# Shaping a minibinder against a Corynebacterium DUF4259 protein

The target, a DUF4259 domain-containing protein from Corynebacterium: MSAWDEEIFSVEANVDFLDELDSLEEDEVEQAVIDAALLTANQNPASVSEDELLNGRAAATIVAIWAGAPFSAGEVADTYPFIRNRPATVSDEAVEAATAVLEGVGEDEAGASLDQFLEALA

The starting minibinder, 65 residues long: RRRGAEIIELMKYVRERTASFPPEDRAELYAGYFEILGEPGVSLEEIKRRFDELVEEVEARRRAA

Modelled complex:
């Protein structure tokens, strides 16, 4: 059984997303991650595409890591250093959006370690 | 399926177009964005055009209030 972060970062849609994020300047990466979390937090579940939902969940997980969550996906963070590079400010708006996104993950979709990301955002 | 670069461009577009709205209106605009995005075969330019129409509808409603 994989940890939540290992699972969500390994899906094909998120490998593509992380590759695109890695091509951005540091401040652009920060904003793009926050934007993805904000948009996903405000979506209608009936109309979301699976890929965009998965991108939003990855973004919310990154926000949680920036907020201090311990994480298991060390190889991914070595490949995409922005995951470890905590910005100087993580806004309350970003934290609220990330929380809403992760709370929307069904129990049948979540691993046991999802709660540690939610706890860091609290 | 959209490329990551297109998604990042669209997210920036949506953020810039919604920044002046109160939170309730922003939530409506974000929901509309995802509905447009969920339609198969819609081009990047068409998504922007449809989103602009939604923004104009919300602006018109605000002026009428």
């Amino acid at each position: 059984m994989s940890a939540w972060d290992e699972e969500i970062f390994s899906v094909e849609a998120n490998v593509d997303f992380l590759d695109e994020l890695d091509s951005l300047e540091e401040d652009e990466v920060e904003q793009a991650v926050i934007d993805a979390a904000l948009l996903t937090a405000n979506q209608n579940p009936a109309s979301v595409s699976e890929d965009e939902l998965l991108n939003g969940r990855a973004a919310a997980t990154i926000v949680a890591i920036w907020a201090g969550a311990p994480f298991s996906a060390g190889e991914v963070a070595d490949t995409y250093p922005f995951i470890r590079n905590r910005p100087a400010t993580v806004s309350d708006e970003a934290v609220e959006a990330a929380t809403a996104v992760l709370e929307g993950v069904g129990e049948d979709e979540a691993g046991a370690s999802l709660d540690q990301f939610l706890e860091a955002l609290a | 399926r959209r490329r990551g670069a297109e998604i990042i461009e669209l997210m920036k577009y949506v953020r810039e177009r919604t920044a002046s709205f109160p939170p309730e209106d922003r939530a409506e605009l974000y929901a509309g964005y995802f509905e447009i995005l969920g339609e198969p075969g819609v081009s990047l330019e068409e998504i922007k055009r449809r989103f602009d129409e939604l923004v104009e509808e919300v602006e018109a409603r605000r002026r009428a209030a």

The site is mostly helical, with hydrophobic side chains set among acidic ones. From binder helix 1, Ile8 rests against target Glu20 and Leu24, Met11 covers target Ala32, Asp35, Ala36 and Leu39, and Arg15 forms a salt bridge with target Asp35. From binder helix 2, Tyr30, Tyr33 and Phe34 gather around target Leu39, while Arg26 pairs with target Glu93.

All structures and binding effects here come from computation, not measurement. Each candidate mutates the current lead, the best binder so far.

## 1. Ala5Arg and Phe34Ala

Carrying Ala5Arg and Phe34Ala, the binder is predicted to interact more weakly than the starting design. It cannot be placed reliably on the target. Ala5 only grazes target Glu20, whereas Phe34 lies against target Leu39, Thr40 and Gln43, so losing the ring is the likelier cause, though the mutations are not separated.

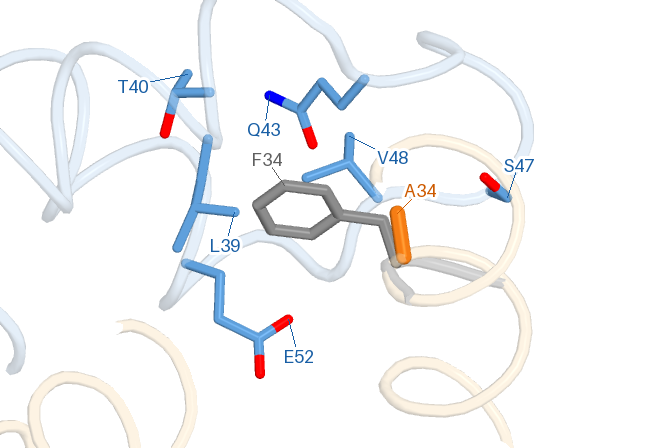
Phe34Ala laid onto the earlier pose, with the old side chain gray, the new one orange, and target residues, including Leu39, Thr40 and Gln43, blue. Dashes in these pictures mark polar contacts in a single prediction; only those that persist from model to model count as bonds in the text.

## 2. Gly4Pro and Met11His

The Gly4Pro and Met11His variant loses predicted strength against the current lead. Its binding geometry is uncertain. Histidine puts a polar ring where Met11 covers target Ala32, Ala36 and Leu39, and proline may distort binder helix 1 near target Glu20. Either could be responsible.

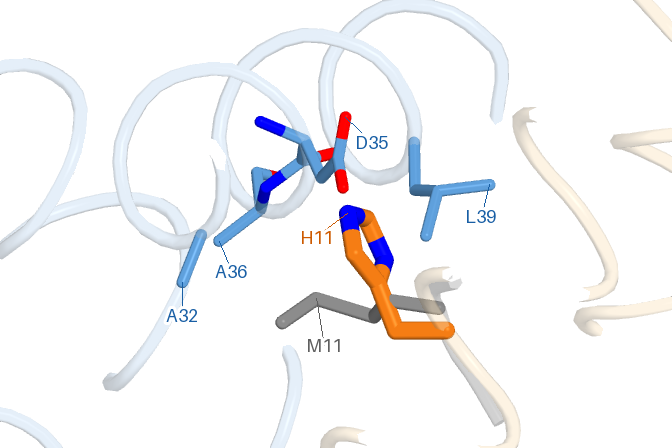
Met11His laid onto the earlier pose, beside target Ala32, Asp35, Ala36 and Leu39.

## 3. Ala5Lys

Predicted binding under Ala5Lys is essentially preserved. Lysine makes fuller contact with target Glu20, binder Arg1 gains a salt bridge to target Asp51, and binder Arg15 settles against target Asp35. Positive charge suits this acidic surface in principle, but brings no clear benefit, and the mutation is not kept.

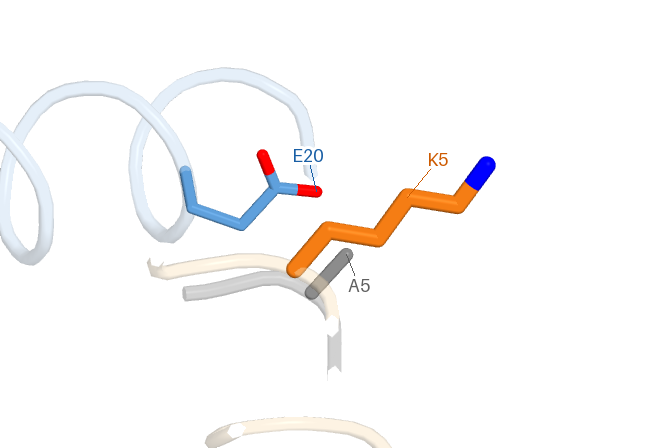
Ala5Lys beside target Glu20.

## 4. Ile7Val

With Ile7Val, the binder forms a modelled interaction that roughly matches the current lead's. This helix 1 residue trades a glancing contact with target Glu52 for one with target Asn55, so the missing methyl group seems to matter little. The starting design remains the lead.

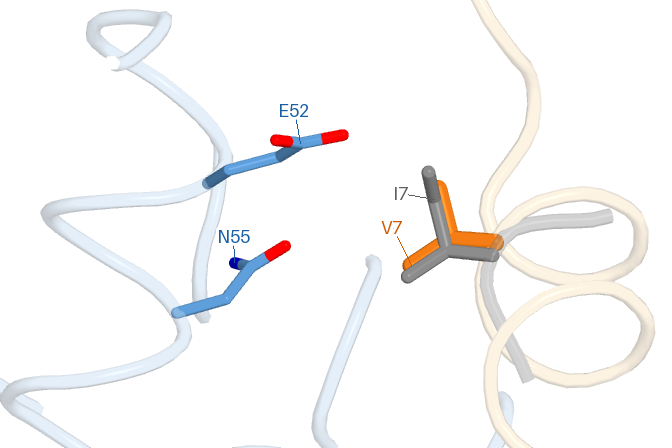
Ile7Val near target Glu52 and Asn55.

## 5. Leu37Ser

The Leu37Ser variant gains greatly in predicted strength and becomes the current lead. Both side chains only brush target Glu52 from helix 2, so the local contact does not explain the gain, though a small polar residue may sit more comfortably near a carboxylate.

Elsewhere, binder Gly4 gains a backbone hydrogen bond to target Asp16, Ile8 reaches target Phe17, and Arg15 settles against target Asp35, while Tyr30 leaves target Asn42. Helix 1 may simply seat better.

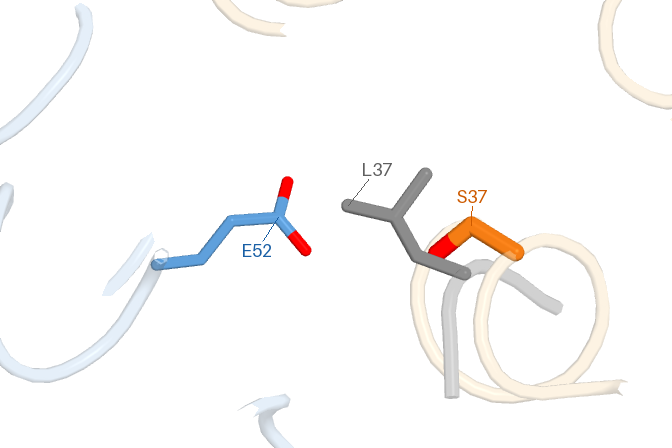
Leu37Ser beside target Glu52.

## 6. Met11Phe and Glu56Arg

Computed binding under Met11Phe and Glu56Arg is greatly improved, and both are carried forward. Phe11 keeps methionine's contacts with target Asp35, Ala36 and Leu39 and extends to target Glu52. Binder Ile7, Val14 and Phe34 gain contacts with target Asp51, Leu39 and Thr40, respectively, while the binder's Arg26 salt bridge and Tyr33's contact with target Leu39 disappear.

Arg56, on binder helix 3, has no stable target contact. A rigid ring filling the hydrophobic patch is thus the more plausible explanation, although Arg56 could help indirectly.

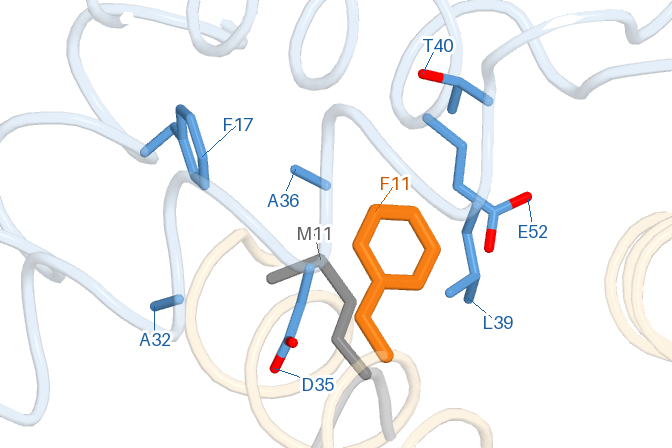
Met11Phe among target residues including Asp35, Ala36, Leu39 and Glu52.

## 7. Arg1Tyr

Carrying Arg1Tyr, the binder is expected to bind more weakly than the current lead. The N-terminal arginine has no persistent partner, and tyrosine merely skims target Asp16. The contacts explain little, but removing a positive charge may reduce long-range attraction to this acidic target.

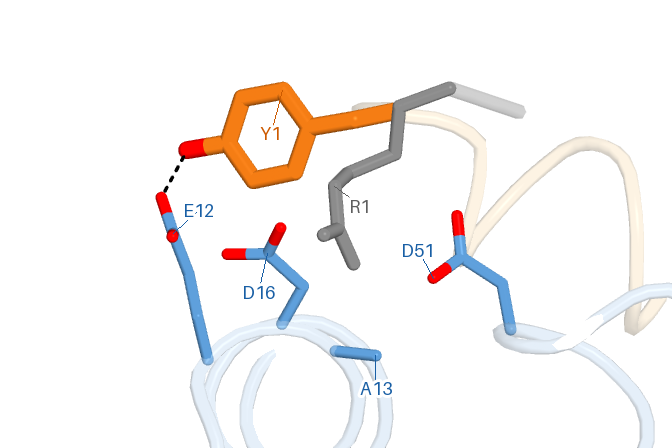
Arg1Tyr near target Glu12, Ala13, Asp16 and Asp51.

## 8. Arg2Tyr and Tyr30Val

The Arg2Tyr and Tyr30Val variant loses much of the current lead's predicted strength. Tyr2, in the N-terminal loop, adds a contact with target Asp51, and Val30 still touches target Leu39, so no vanished contact explains this. Lost charge could contribute, as could valine's smaller surface and poorer fit in a helix.

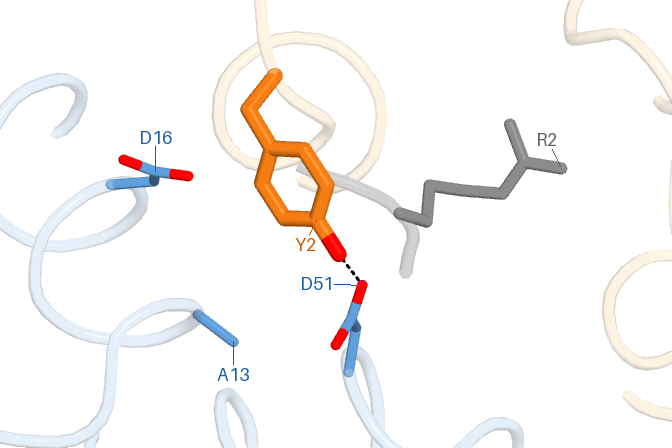
Arg2Tyr near target Ala13, Asp16 and Asp51, with the old binder laid onto the new pose.

## 9. Phe11Thr

Modelled binding under Phe11Thr is severely impaired. Threonine retains target Asp35 and Leu39 but no longer reaches Ala36 or Glu52. Binder Ile7 and Val14 lose their packing too, and the return of older contacts, including binder Arg26's salt bridge, does not compensate. This single mutation argues that position 11 needs hydrophobic bulk.

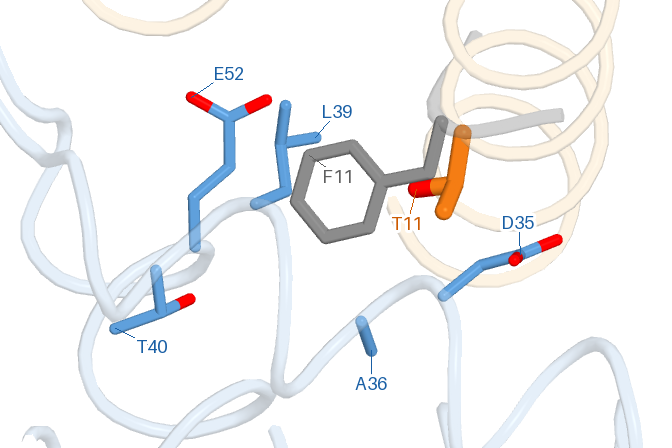
Phe11Thr beside target Asp35, Ala36, Leu39, Thr40 and Glu52.

## 10. Tyr30Arg

With Tyr30Arg, the binder's predicted interaction is far weaker than the current lead's. No dependable binding geometry emerges. Tyr30 lays its ring against target Leu39, where a flexible, charged side chain is probably a poor substitute, however acidic the target is overall.

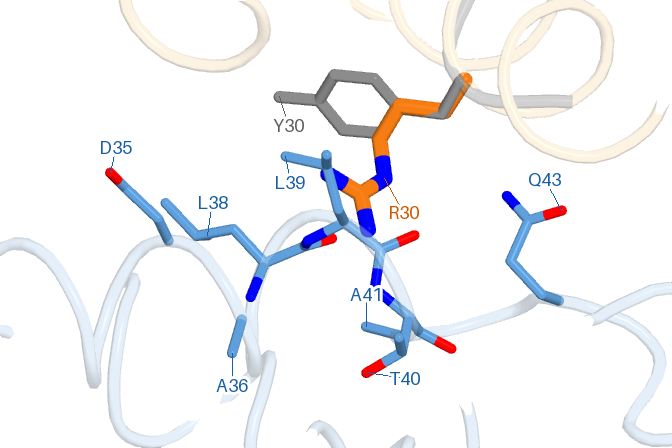
Tyr30Arg laid onto the earlier pose, near target Leu38, Leu39 and Gln43.

## 11. Arg3Val and Tyr33Phe

The Arg3Val and Tyr33Phe variant falls far below the current lead in computed strength. Its placement is unresolved. In the lead, binder Tyr33 hydrogen-bonds to target Glu52, and loop residue Arg3 grazes target Asp16. The mutations remove a hydroxyl and a positive charge together, and either loss could matter.

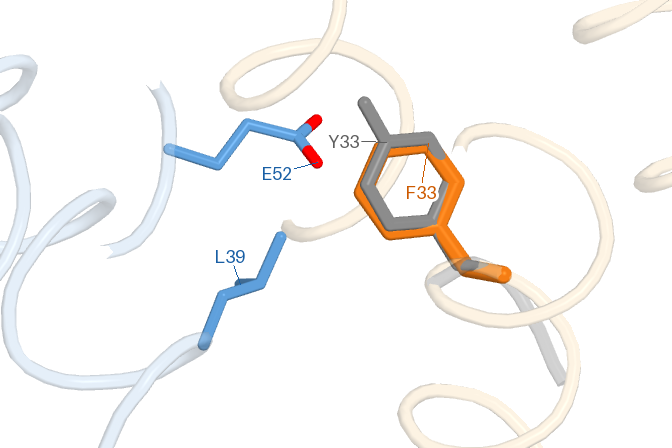
Tyr33Phe laid onto the earlier pose, beside target Leu39 and Glu52.

## 12. Ile8Thr and Arg15Lys

Predicted binding under Ile8Thr and Arg15Lys is sharply impaired. Without a trustworthy pose, we can only reason from the lead, where Ile8 nestles against target Phe17, Glu20 and Leu21, and Arg15 lies along target Gln31 and pairs with Asp35. Threonine offers less hydrophobic surface, while lysine keeps the charge but lacks arginine's reach and flat, hydrogen-bonding guanidinium group. Both may contribute.

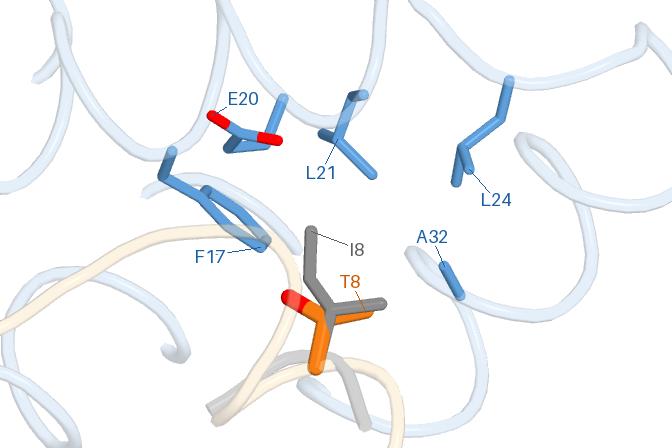
Ile8Thr laid onto the earlier pose, among target Phe17, Glu20, Leu21 and Leu24.

## 13. Ile8Thr and Phe34Ser

Carrying Ile8Thr and Phe34Ser, the binder forms a much weaker modelled interaction than the current lead. Its pose is again doubtful. Small polar residues replace both the isoleucine facing target Phe17 and the ring spanning target Leu39, Thr40, Gln43, Val48 and Glu52, probably loosening both helices' hold.

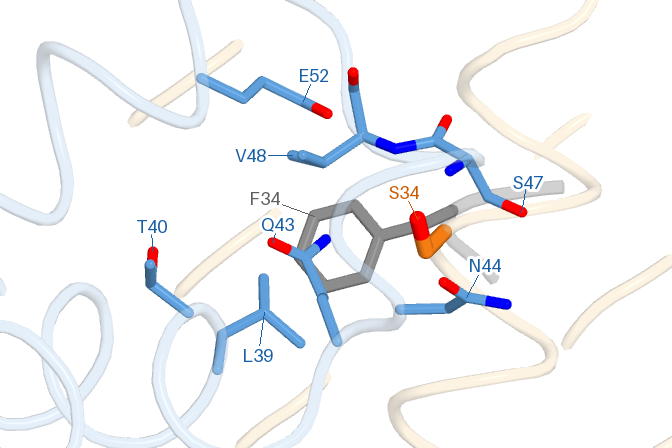
Phe34Ser with target residues including Leu39, Thr40, Gln43 and Val48.

## 14. Phe34Met

The Phe34Met variant loses predicted strength against the current lead. Methionine still meets target Leu39, Thr40, Gln43 and Val48 but misses Glu52. A flexible hydrophobic chain apparently fills this space less completely than a flat ring.

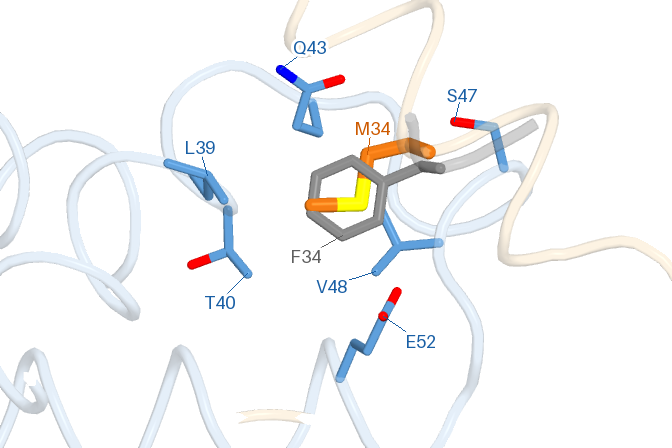
Phe34Met among target Leu39, Thr40, Gln43, Val48 and Glu52.

## 15. Val14Lys and Ser37Ala

Computed binding under Val14Lys and Ser37Ala is heavily impaired. The binder adopts a different pose. On helix 1, Lys14 exchanges valine's contact with target Leu39 for a salt bridge to target Asp35. Ala37 loses the hydrogen bond that Ser37 makes to target Glu52 in the current lead, and only skims target Leu39, Asn42 and Gln43. The new ion pair evidently cannot pay for the rearrangement.

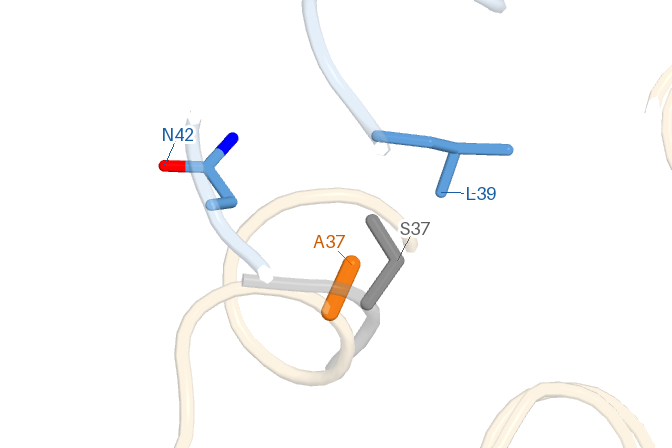
Ser37Ala near target Leu39 and Asn42, with the old binder laid onto the new pose.

## 16. Ala27Trp and Tyr33Phe

With Ala27Trp and Tyr33Phe, the binder is predicted to interact more weakly than the current lead. Despite its bulk, Trp27 on helix 2 only brushes target Asn42 and Gln43, little more than alanine does. Phe33 loses the hydrogen bond and close contact with target Glu52. Both candidates containing Tyr33Phe fall behind, suggesting that the hydroxyl matters, although neither isolates it.

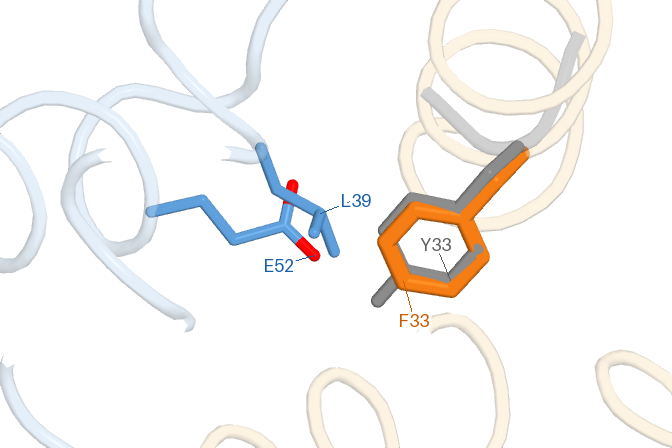
Tyr33Phe beside target Leu39 and Glu52.

## 17. Gly4Ala and Thr18Ser

The Gly4Ala and Thr18Ser variant gains predicted strength and becomes the current lead. Ala4 rests against target Asp16 in place of glycine's backbone hydrogen bond, while binder position 18 has no lasting target contact either way. Binder Tyr33 shifts its packing from target Glu52 to Leu39, Ile7 leaves target Asp51, and Ser37 loses its hydrogen bond, which therefore seems dispensable. Alanine may stabilize helix 1, but the credit cannot be divided between the mutations.

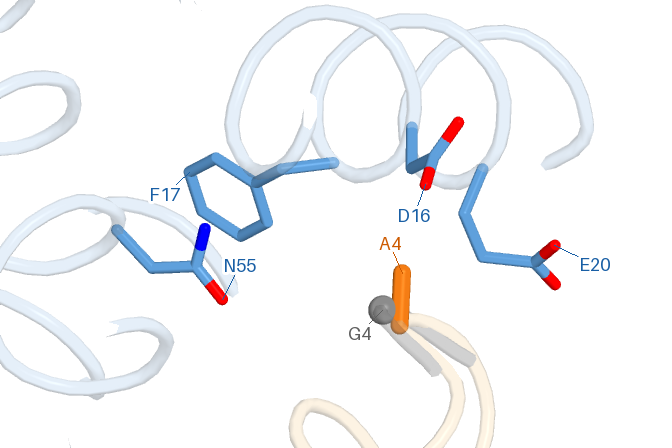
Gly4Ala near target Asp16, Phe17, Glu20 and Asn55.

## 18. Phe34Tyr

Modelled binding under Phe34Tyr is greatly impaired, so Phe34 stays. Tyrosine hydrogen-bonds to the backbone of target Leu39 but gives up target Thr40 and Glu52. Binder Tyr33 also leaves target Leu39, and new contacts from binder Ile7, Arg15 and Tyr30 do not compensate. Accommodating the hydroxyl probably displaces the ring from its best position.

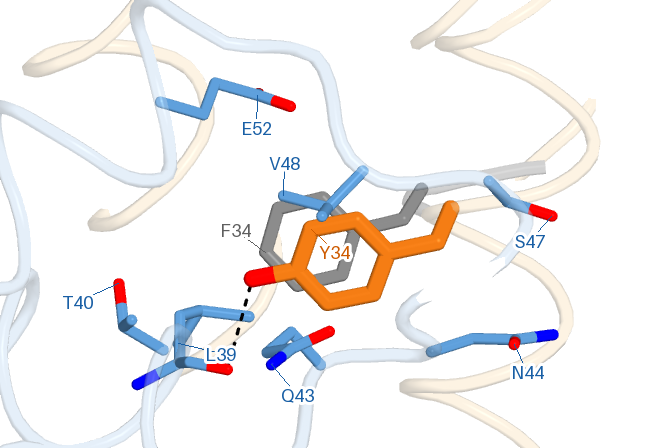
Phe34Tyr among target Leu39, Thr40, Gln43, Val48 and Glu52.

## What this target wants from a binder

The best design is candidate 17, which carries Gly4Ala, Met11Phe, Thr18Ser, Leu37Ser and Glu56Arg and is predicted to bind far better than the start.

Its sequence: RRRAAEIIELFKYVRERSASFPPEDRAELYAGYFEISGEPGVSLEEIKRRFDELVREVEARRRAA

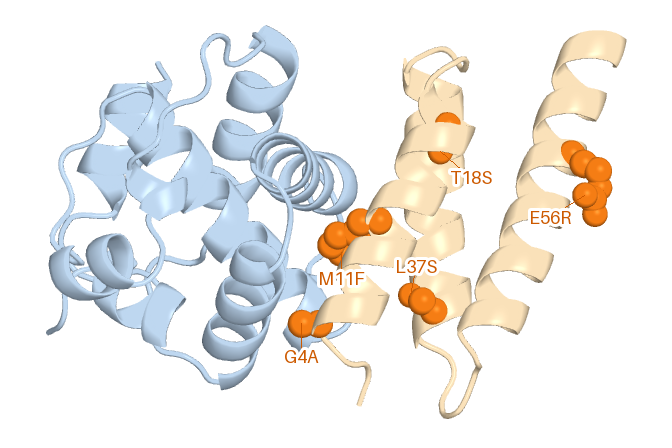
The final complex, with the target pale blue, the binder pale orange, and side chains that differ from the start as orange spheres.

The predictions favor a hydrophobic cluster around target Leu39, built from binder Phe11, Val14, Tyr30, Tyr33 and Phe34. Single mutations give the firmest evidence: position 11 prefers phenylalanine to threonine, position 30 tyrosine to arginine, and position 34 phenylalanine even to methionine or tyrosine.

Paired mutations more tentatively support binder Ile8 against target Phe17 and Leu21, Arg15 paired with target Asp35, the Tyr33 hydroxyl bonded to target Glu52, and Ala4 against target Asp16. At the binder's edges, the predictions strongly favor serine over leucine at position 37, and they lean toward keeping the N-terminal arginines.

They disfavor shrinking the central hydrophobic side chains or introducing charge among them. Above all, they favor keeping that cluster closely packed, since variants that trade its packing for a new salt bridge or hydrogen bond are predicted to bind much more weakly.